User: The target is a YhcG N-terminal domain-containing protein from Bacillota: MDEIYAIGKVICQRPEKGAAVAAAEFLQANFPDRTGFSPRNVRRMRDFYRTYENDQRLLRLAMKIGWTLNVVIMEAELTSVQRISCLQRAAAERLSKKKLLEIILNDAFAEKPIDEPDEIC

The starting nanobody, numbered sequentially, is: QVQLVESGGRLVQTGGSLRLSCAASGDTSSIYAMGWFRQAPGKEREFVAAIFRAGGNTYYADSVAGRFTISRDNAKNTVALQMNSLKPEDTAIYYCAAAARTPSGGTENYWGQGTQVTVSS

Predicted complex (target, then binder):
Amino acid sequence: MDEIYAIGKVICQRPEKGAAVAAAEFLQANFPDRTGFSPRNVRRMRDFYRTYENDQRLLRLAMKIGWTLNVVIMEAELTSVQRISCLQRAAAERLSKKKLLEIILNDAFAEKPIDEPDEIC
Amino acid sequence: QVQLVESGGRLVQTGGSLRLSCAASGDTSSIYAMGWFRQAPGKEREFVAAIFRAGGNTYYADSVAGRFTISRDNAKNTVALQMNSLKPEDTAIYYCAAAARTPSGGTENYWGQGTQVTVSS
């Protein structure tokens, strides 16, 4: 997780379009024995840095769960309240990917009163 | 404010293939996820597949993984479900669903009327 955050930080410090694609090409060329450096996954690393750079408490929670769960949480289009709840529960209960997805999908497609707090965990 | 219309349900033989389509109309800009559910007679409605707007992530129920593919055409506000290797157990009414953000950050759900899929032995 520390490496992912550091890669994301380096990409965010570059102002040009295509910084993530250039970073993916660099990583693939210099670390050919490693996987996970697709342009899409490197963009996710950038997005991970952007999401948590100004909130060290939430970053510590996100660092307690694996990359796969963090990708699910970032890409489920959760509100800030929902994301905080999911991070807290995933870290506390050591959720599987399957269980986390089930929770998120049950909230997205459940019929609920509009006035209820929008907590999914 | 969102209307969903499914199409493509019909009778097919075991091992066959079928493509369902769902067209969204109305105020579609707040939709962040779309999916398919199904309900067989005398059973509860069950999740089949979902796709999120951001990143285009897809998720499948275990019973259909590897056989069904959900896809989205954002230009046409349509979602499709490609169903391959159909089994009699796949016989159900298939419902298109959408999850949309409310102004308060909550979720509102929309459902289609359903399309019948029947898989004969």

Reply: Every structure and outcome here is inferred by computation rather than measured.

User: The first candidate carries Y59F and R101T. Binder Y59 rests on target L101, while binder R101 hydrogen-bonds to Q82 and the E77 backbone and touches T79. What would you expect for binding?

Reply: Weaker predicted binding, so the start remains the reference. No reliable pose emerges. Threonine is probably too short for arginine's bonds, though Y59F may contribute.

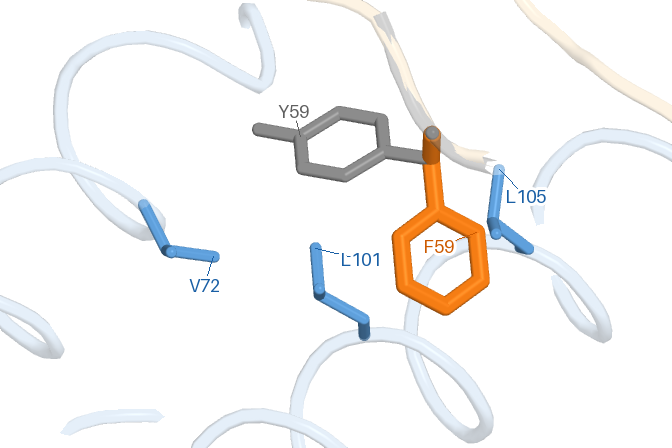
Y59F laid onto the earlier pose near V72, L101 and L105, with the old side chain gray, the new one orange and target residues blue. Each close-up shows one of several predicted models, with close polar atoms joined by dashes; the text counts only contacts that most of the models share.

User: Binder T102, in CDR3, leans on target I114. Does T102N bind more or less avidly than the reference?

Reply: About equally, by prediction, and it is not kept. Asparagine makes no lasting contact, suggesting that touching I114 matters little.

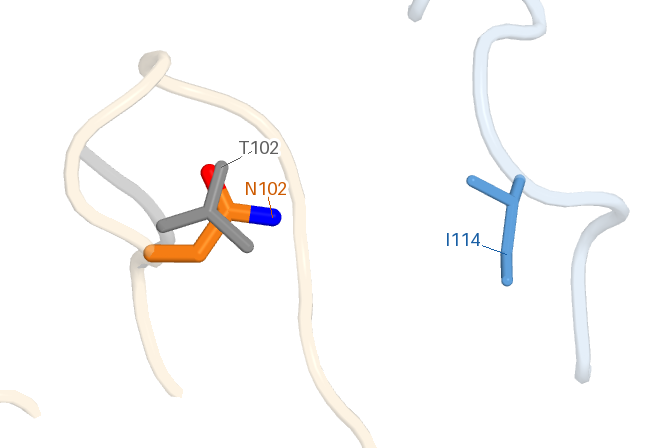
T102N beside target I114.

User: How would you categorise A98V with A99I? Binder A98 grazes target F109, and A99 sits against A108 and F109.

Reply: Strongly affinity-reducing in the prediction, with no dependable pose. Branched side chains may crowd a spot where alanine fits closely.

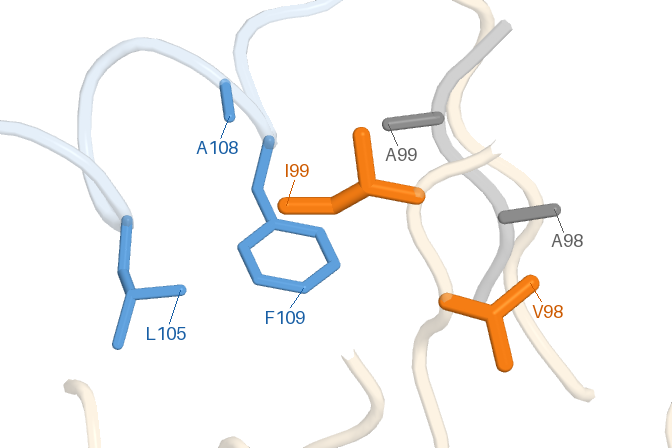
A98V and A99I near target L105, A108 and F109.

User: Binder G55 bonds through its backbone to target R40, and R101 holds E77 and Q82. What do you anticipate from G55N with R101N?

Reply: A large predicted decline, and the placement is uncertain. The CDR2 turn may need glycine's flexibility, or asparagine may lack the reach needed at 101.

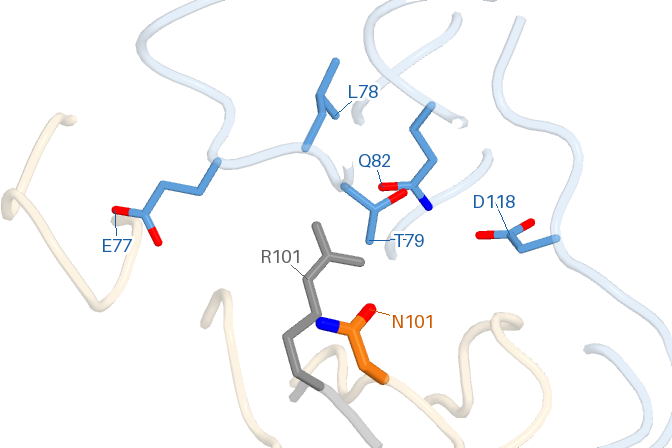
R101N near target E77, T79 and Q82.

User: Binder N57 hydrogen-bonds to target R40 and E75. Binder N109 bonds to the A108 and A110 backbone and touches F109. What should N57K with N109W do?

Reply: Greatly weaken predicted binding, leaving no trustworthy pose. Lysine could repel R40, and tryptophan cannot reproduce asparagine's compact bonding.

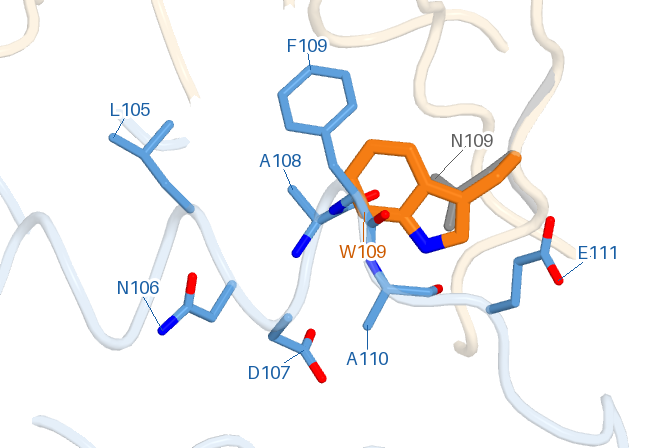
N109W laid onto the earlier pose near target A108, F109 and A110.

User: Is A50Y with N109F more or less avid? Binder A50 brushes target L105 and F109, and N109 makes those backbone bonds.

Reply: Far less avid, as modelled, without a settled pose. Both mutations put rings in place of smaller side chains near F109, so crowding is plausible, as is the loss of asparagine's bonds.

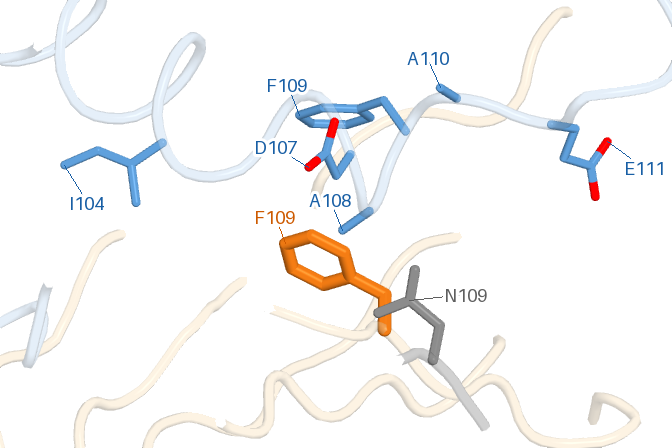
N109F near target A108, F109 and A110.

User: Where do F52Y and A98V fall together? Binder F52 lies on target A76 and L105, and A98 skims F109.

Reply: They are predicted to reduce affinity, and the pose is unresolved. A hydroxyl may suit that nonpolar patch poorly, but A98V could equally be responsible.

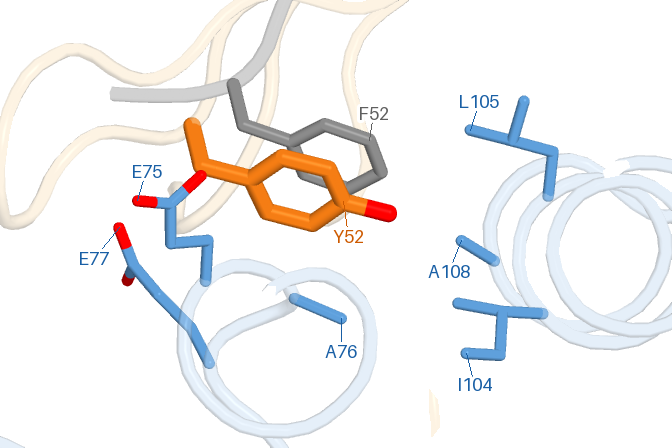
F52Y near target A76, I104 and L105.

User: Binder A54, in CDR2, touches target E77 and bonds to it through the backbone. What outcome do you anticipate for A54R?

Reply: A large predicted improvement, making this the reference. Arginine forms a salt bridge with D47, bonds to the M74 backbone and lies along E75 and E77. A long, positive side chain probably suits this acidic cluster. Nearby, binder A50 gains contact with L105 and F52 with L101, while F47 leaves L105.

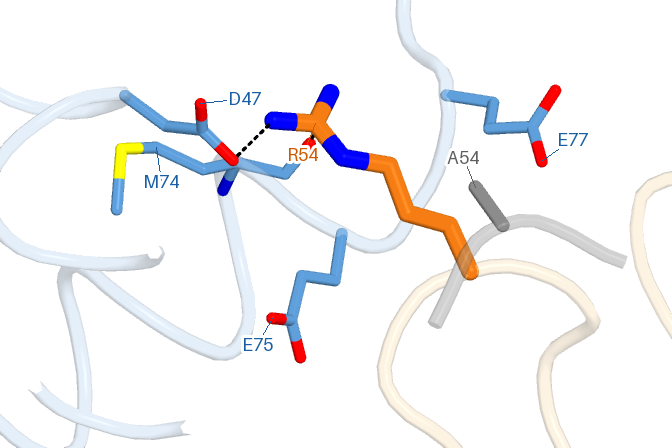
A54R among target D47, M74, E75 and E77.

User: Binder G35 is just within reach of target F109. R101 now bonds to the E77 backbone and pairs with D118. What would G35S with R101I do?

Reply: Weaken predicted binding sharply, with no convincing pose. Isoleucine can make neither of arginine's polar links, although serine might also crowd F109.

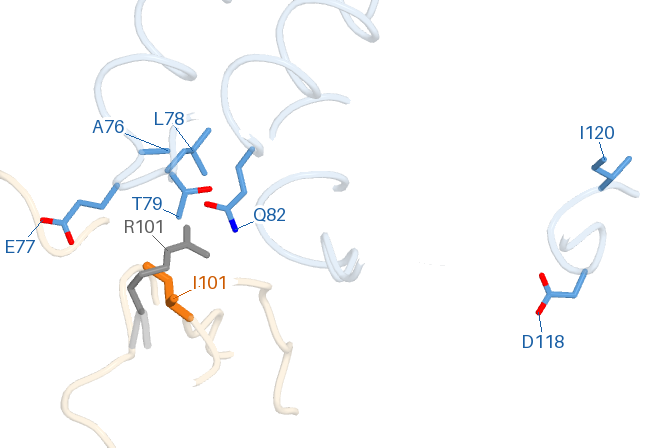
R101I near target E77, Q82 and D118.

User: Binder T28 has no persistent target contact, and N57 hydrogen-bonds to E75. How does T28I with N57F compare with the reference?

Reply: It is predicted to bind more avidly and becomes the reference. F57 settles against V71, V72, K97 and L101, and binder G55 gains a backbone bond with E75. I28 stays out of contact, so the ring covering nonpolar surface is the likelier cause, though neither mutation is tried alone.

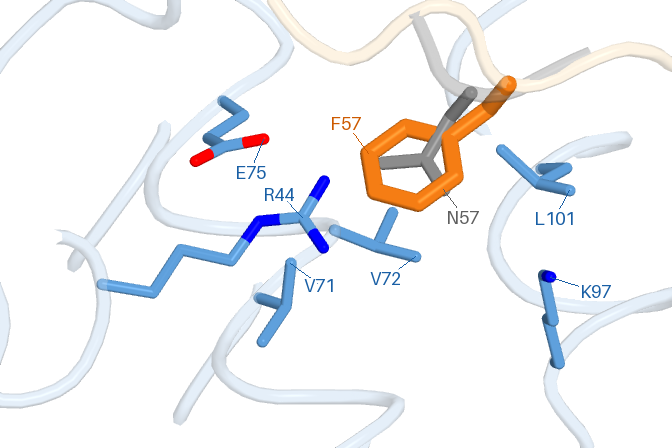
N57F beside target V71, V72, K97 and L101.

User: How would you classify F57L with G106R? Binder F57 covers that patch, and G106 lightly touches target E116, P117 and D118.

Reply: Affinity-reducing, by prediction, so F57 and G106 stay. Leucine reaches only V72 and L101, the G55 bond to E75 disappears, and R106 finds no stable partner. Leucine probably fills the patch less well, though arginine may share the cost.

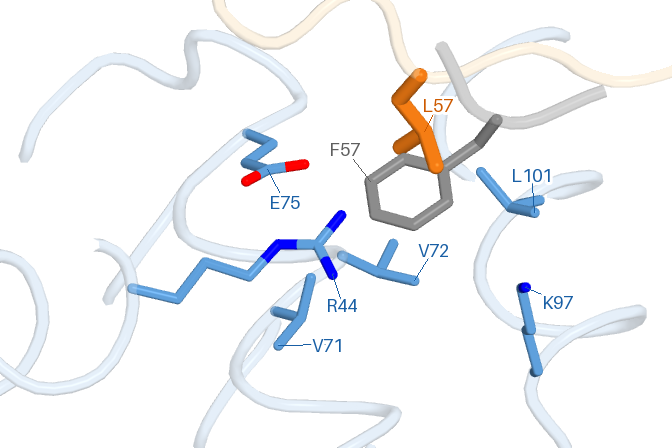
F57L near target V71, V72, K97 and L101.

User: In CDR1, binder Y32 rests on target E77 and A108, and M34 grazes F109. What do you anticipate from Y32Q with M34V?

Reply: A predicted improvement, and both enter the reference. Q32 keeps touching E77 and bonds to the A76 backbone, while V34 still only grazes F109. Binder T107 and N109 gain bonds to the A108 and F109 backbone as CDR3 releases D118. These new bonds may explain the gain, but neither mutation can be credited alone.

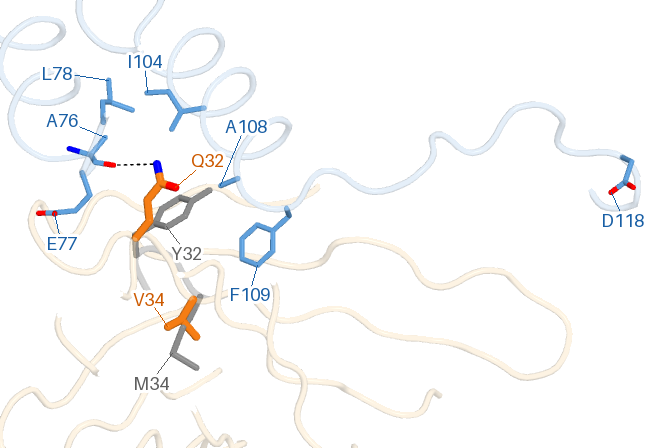
Y32Q and M34V near target A76, E77, A108 and F109.

User: Binder F52 now contacts target A76, L101, I104 and L105, and R101 bonds to Q82 and the E77 backbone. What should F52M with R101Y do?

Reply: Weaken predicted binding greatly. Methionine retains only A76 and L105, while tyrosine keeps the E77 bond but loses Q82. Binder G55 also loses its E75 bond. Thinner nonpolar packing and fewer polar links may both count.

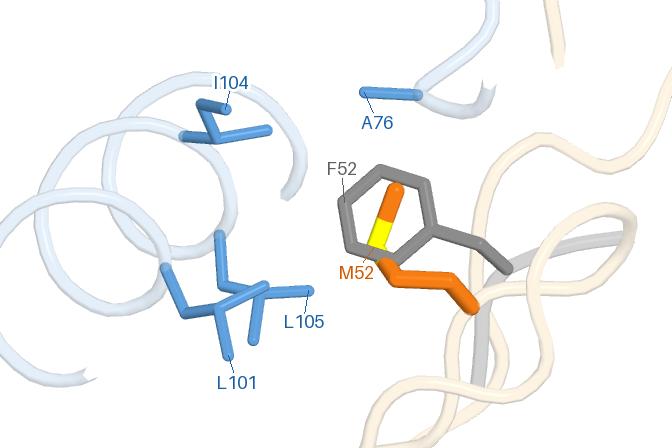
F52M near target A76, L101, I104 and L105.

User: Binder R54 bonds to target D47 and M74 and lies along E75 and E77. Is R54K more or less avid?

Reply: About equally avid in the prediction, so R54 stays. Lysine keeps the E75 and E77 contacts but makes neither bond. This suggests that length and positive charge matter more here than arginine's particular bonds.

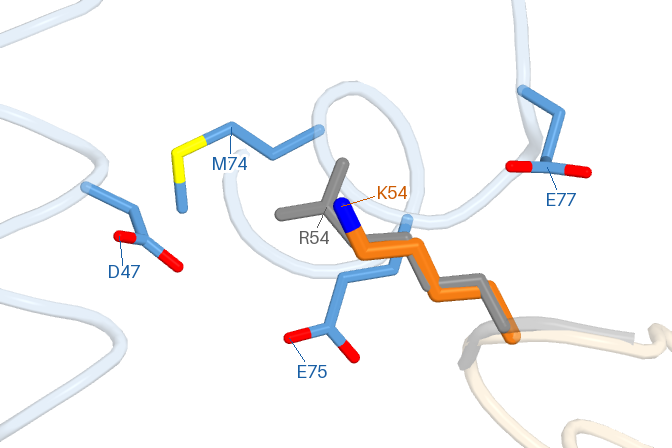
R54K among target D47, M74, E75 and E77.

User: How would you categorise R54K, at that same acidic site, with T107K? Binder T107 bonds to the target's A108 backbone.

Reply: Affinity-neutral, as computed, and the reference stands. K54 behaves as before, while K107 trades the A108 bond for a salt bridge and a backbone bond with target D107. The exchange appears roughly even.

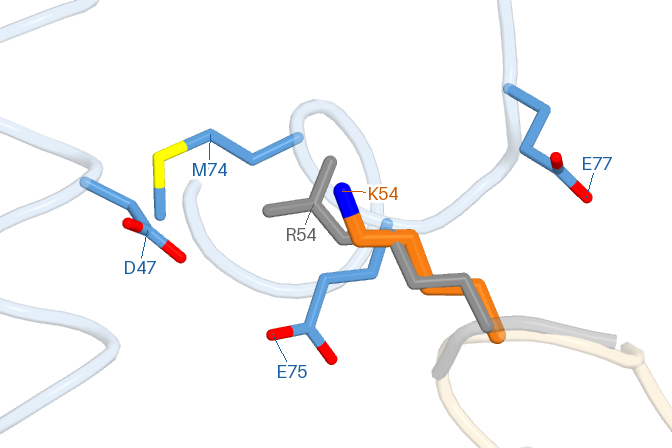
R54K, from the candidate that also carries T107K, near target D47, E75 and E77.

User: Binder A50 now touches target L105, and R101 holds Q82 and the E77 backbone. What do you anticipate from A50Y with R101Y?

Reply: A steep predicted decline. Y50 touches L105, but binder F52 loses that contact, suggesting that the new ring displaces it. Y101 again keeps E77 without Q82, and binder R53 loses its salt bridge to E77. Either mutation could be responsible.

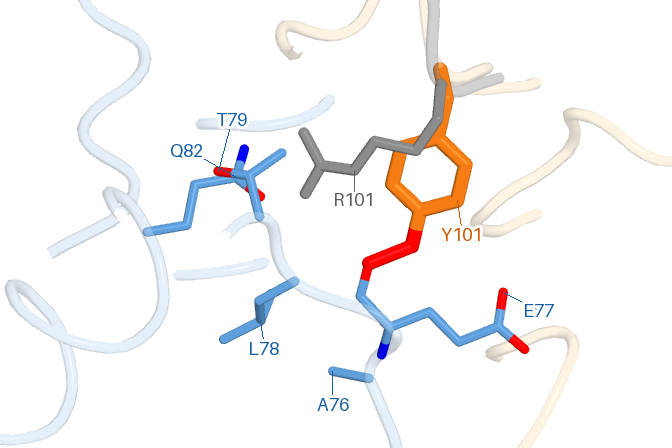
R101Y near target E77, T79 and Q82.

User: Which design is best overall, and what does this target want?

Reply: The best carries T28I, Y32Q, M34V, A54R and N57F, with a confidently modelled interface and far better predicted binding than the start: QVQLVESGGRLVQTGGSLRLSCAASGDISSIQAVGWFRQAPGKEREFVAAIFRRGGFTYYADSVAGRFTISRDNAKNTVALQMNSLKPEDTAIYYCAAAARTPSGGTENYWGQGTQVTVSS

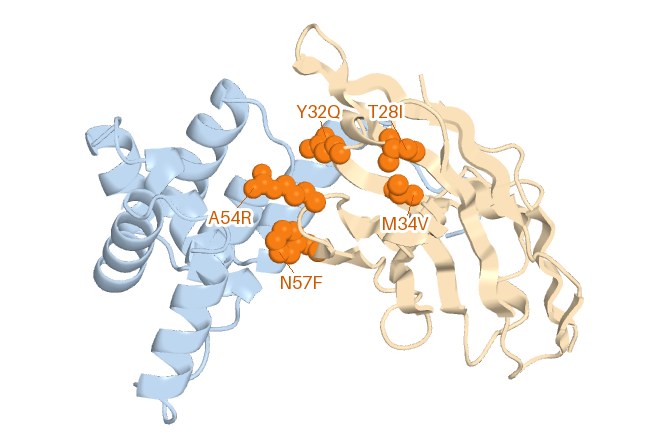
The final complex, with the target pale blue, the binder pale orange and side chains that differ from the start as orange spheres.

The predictions favor a long, positive side chain, arginine or lysine, at binder position 54 beside target E75 and E77. This is the one gain traced to a single mutation. They also favor phenylalanine at 52 and 57, covering the nonpolar surface of V71, V72, A76, L101, I104 and L105. Around that core, binder Q32, R101 and N109 bond to exposed target backbone, R101 also reaches Q82, and R53 and D62 pair with E77 and K98. Position 107 accepts threonine or lysine, and 102 tolerates asparagine on the starting design.

The predictions argue against enlarging the small binder residues at 35, 50, 55, 98 and 99, placing an aromatic ring at 109, or replacing F52 or R101. These warnings all come from paired mutations, so each is less certain for any one position.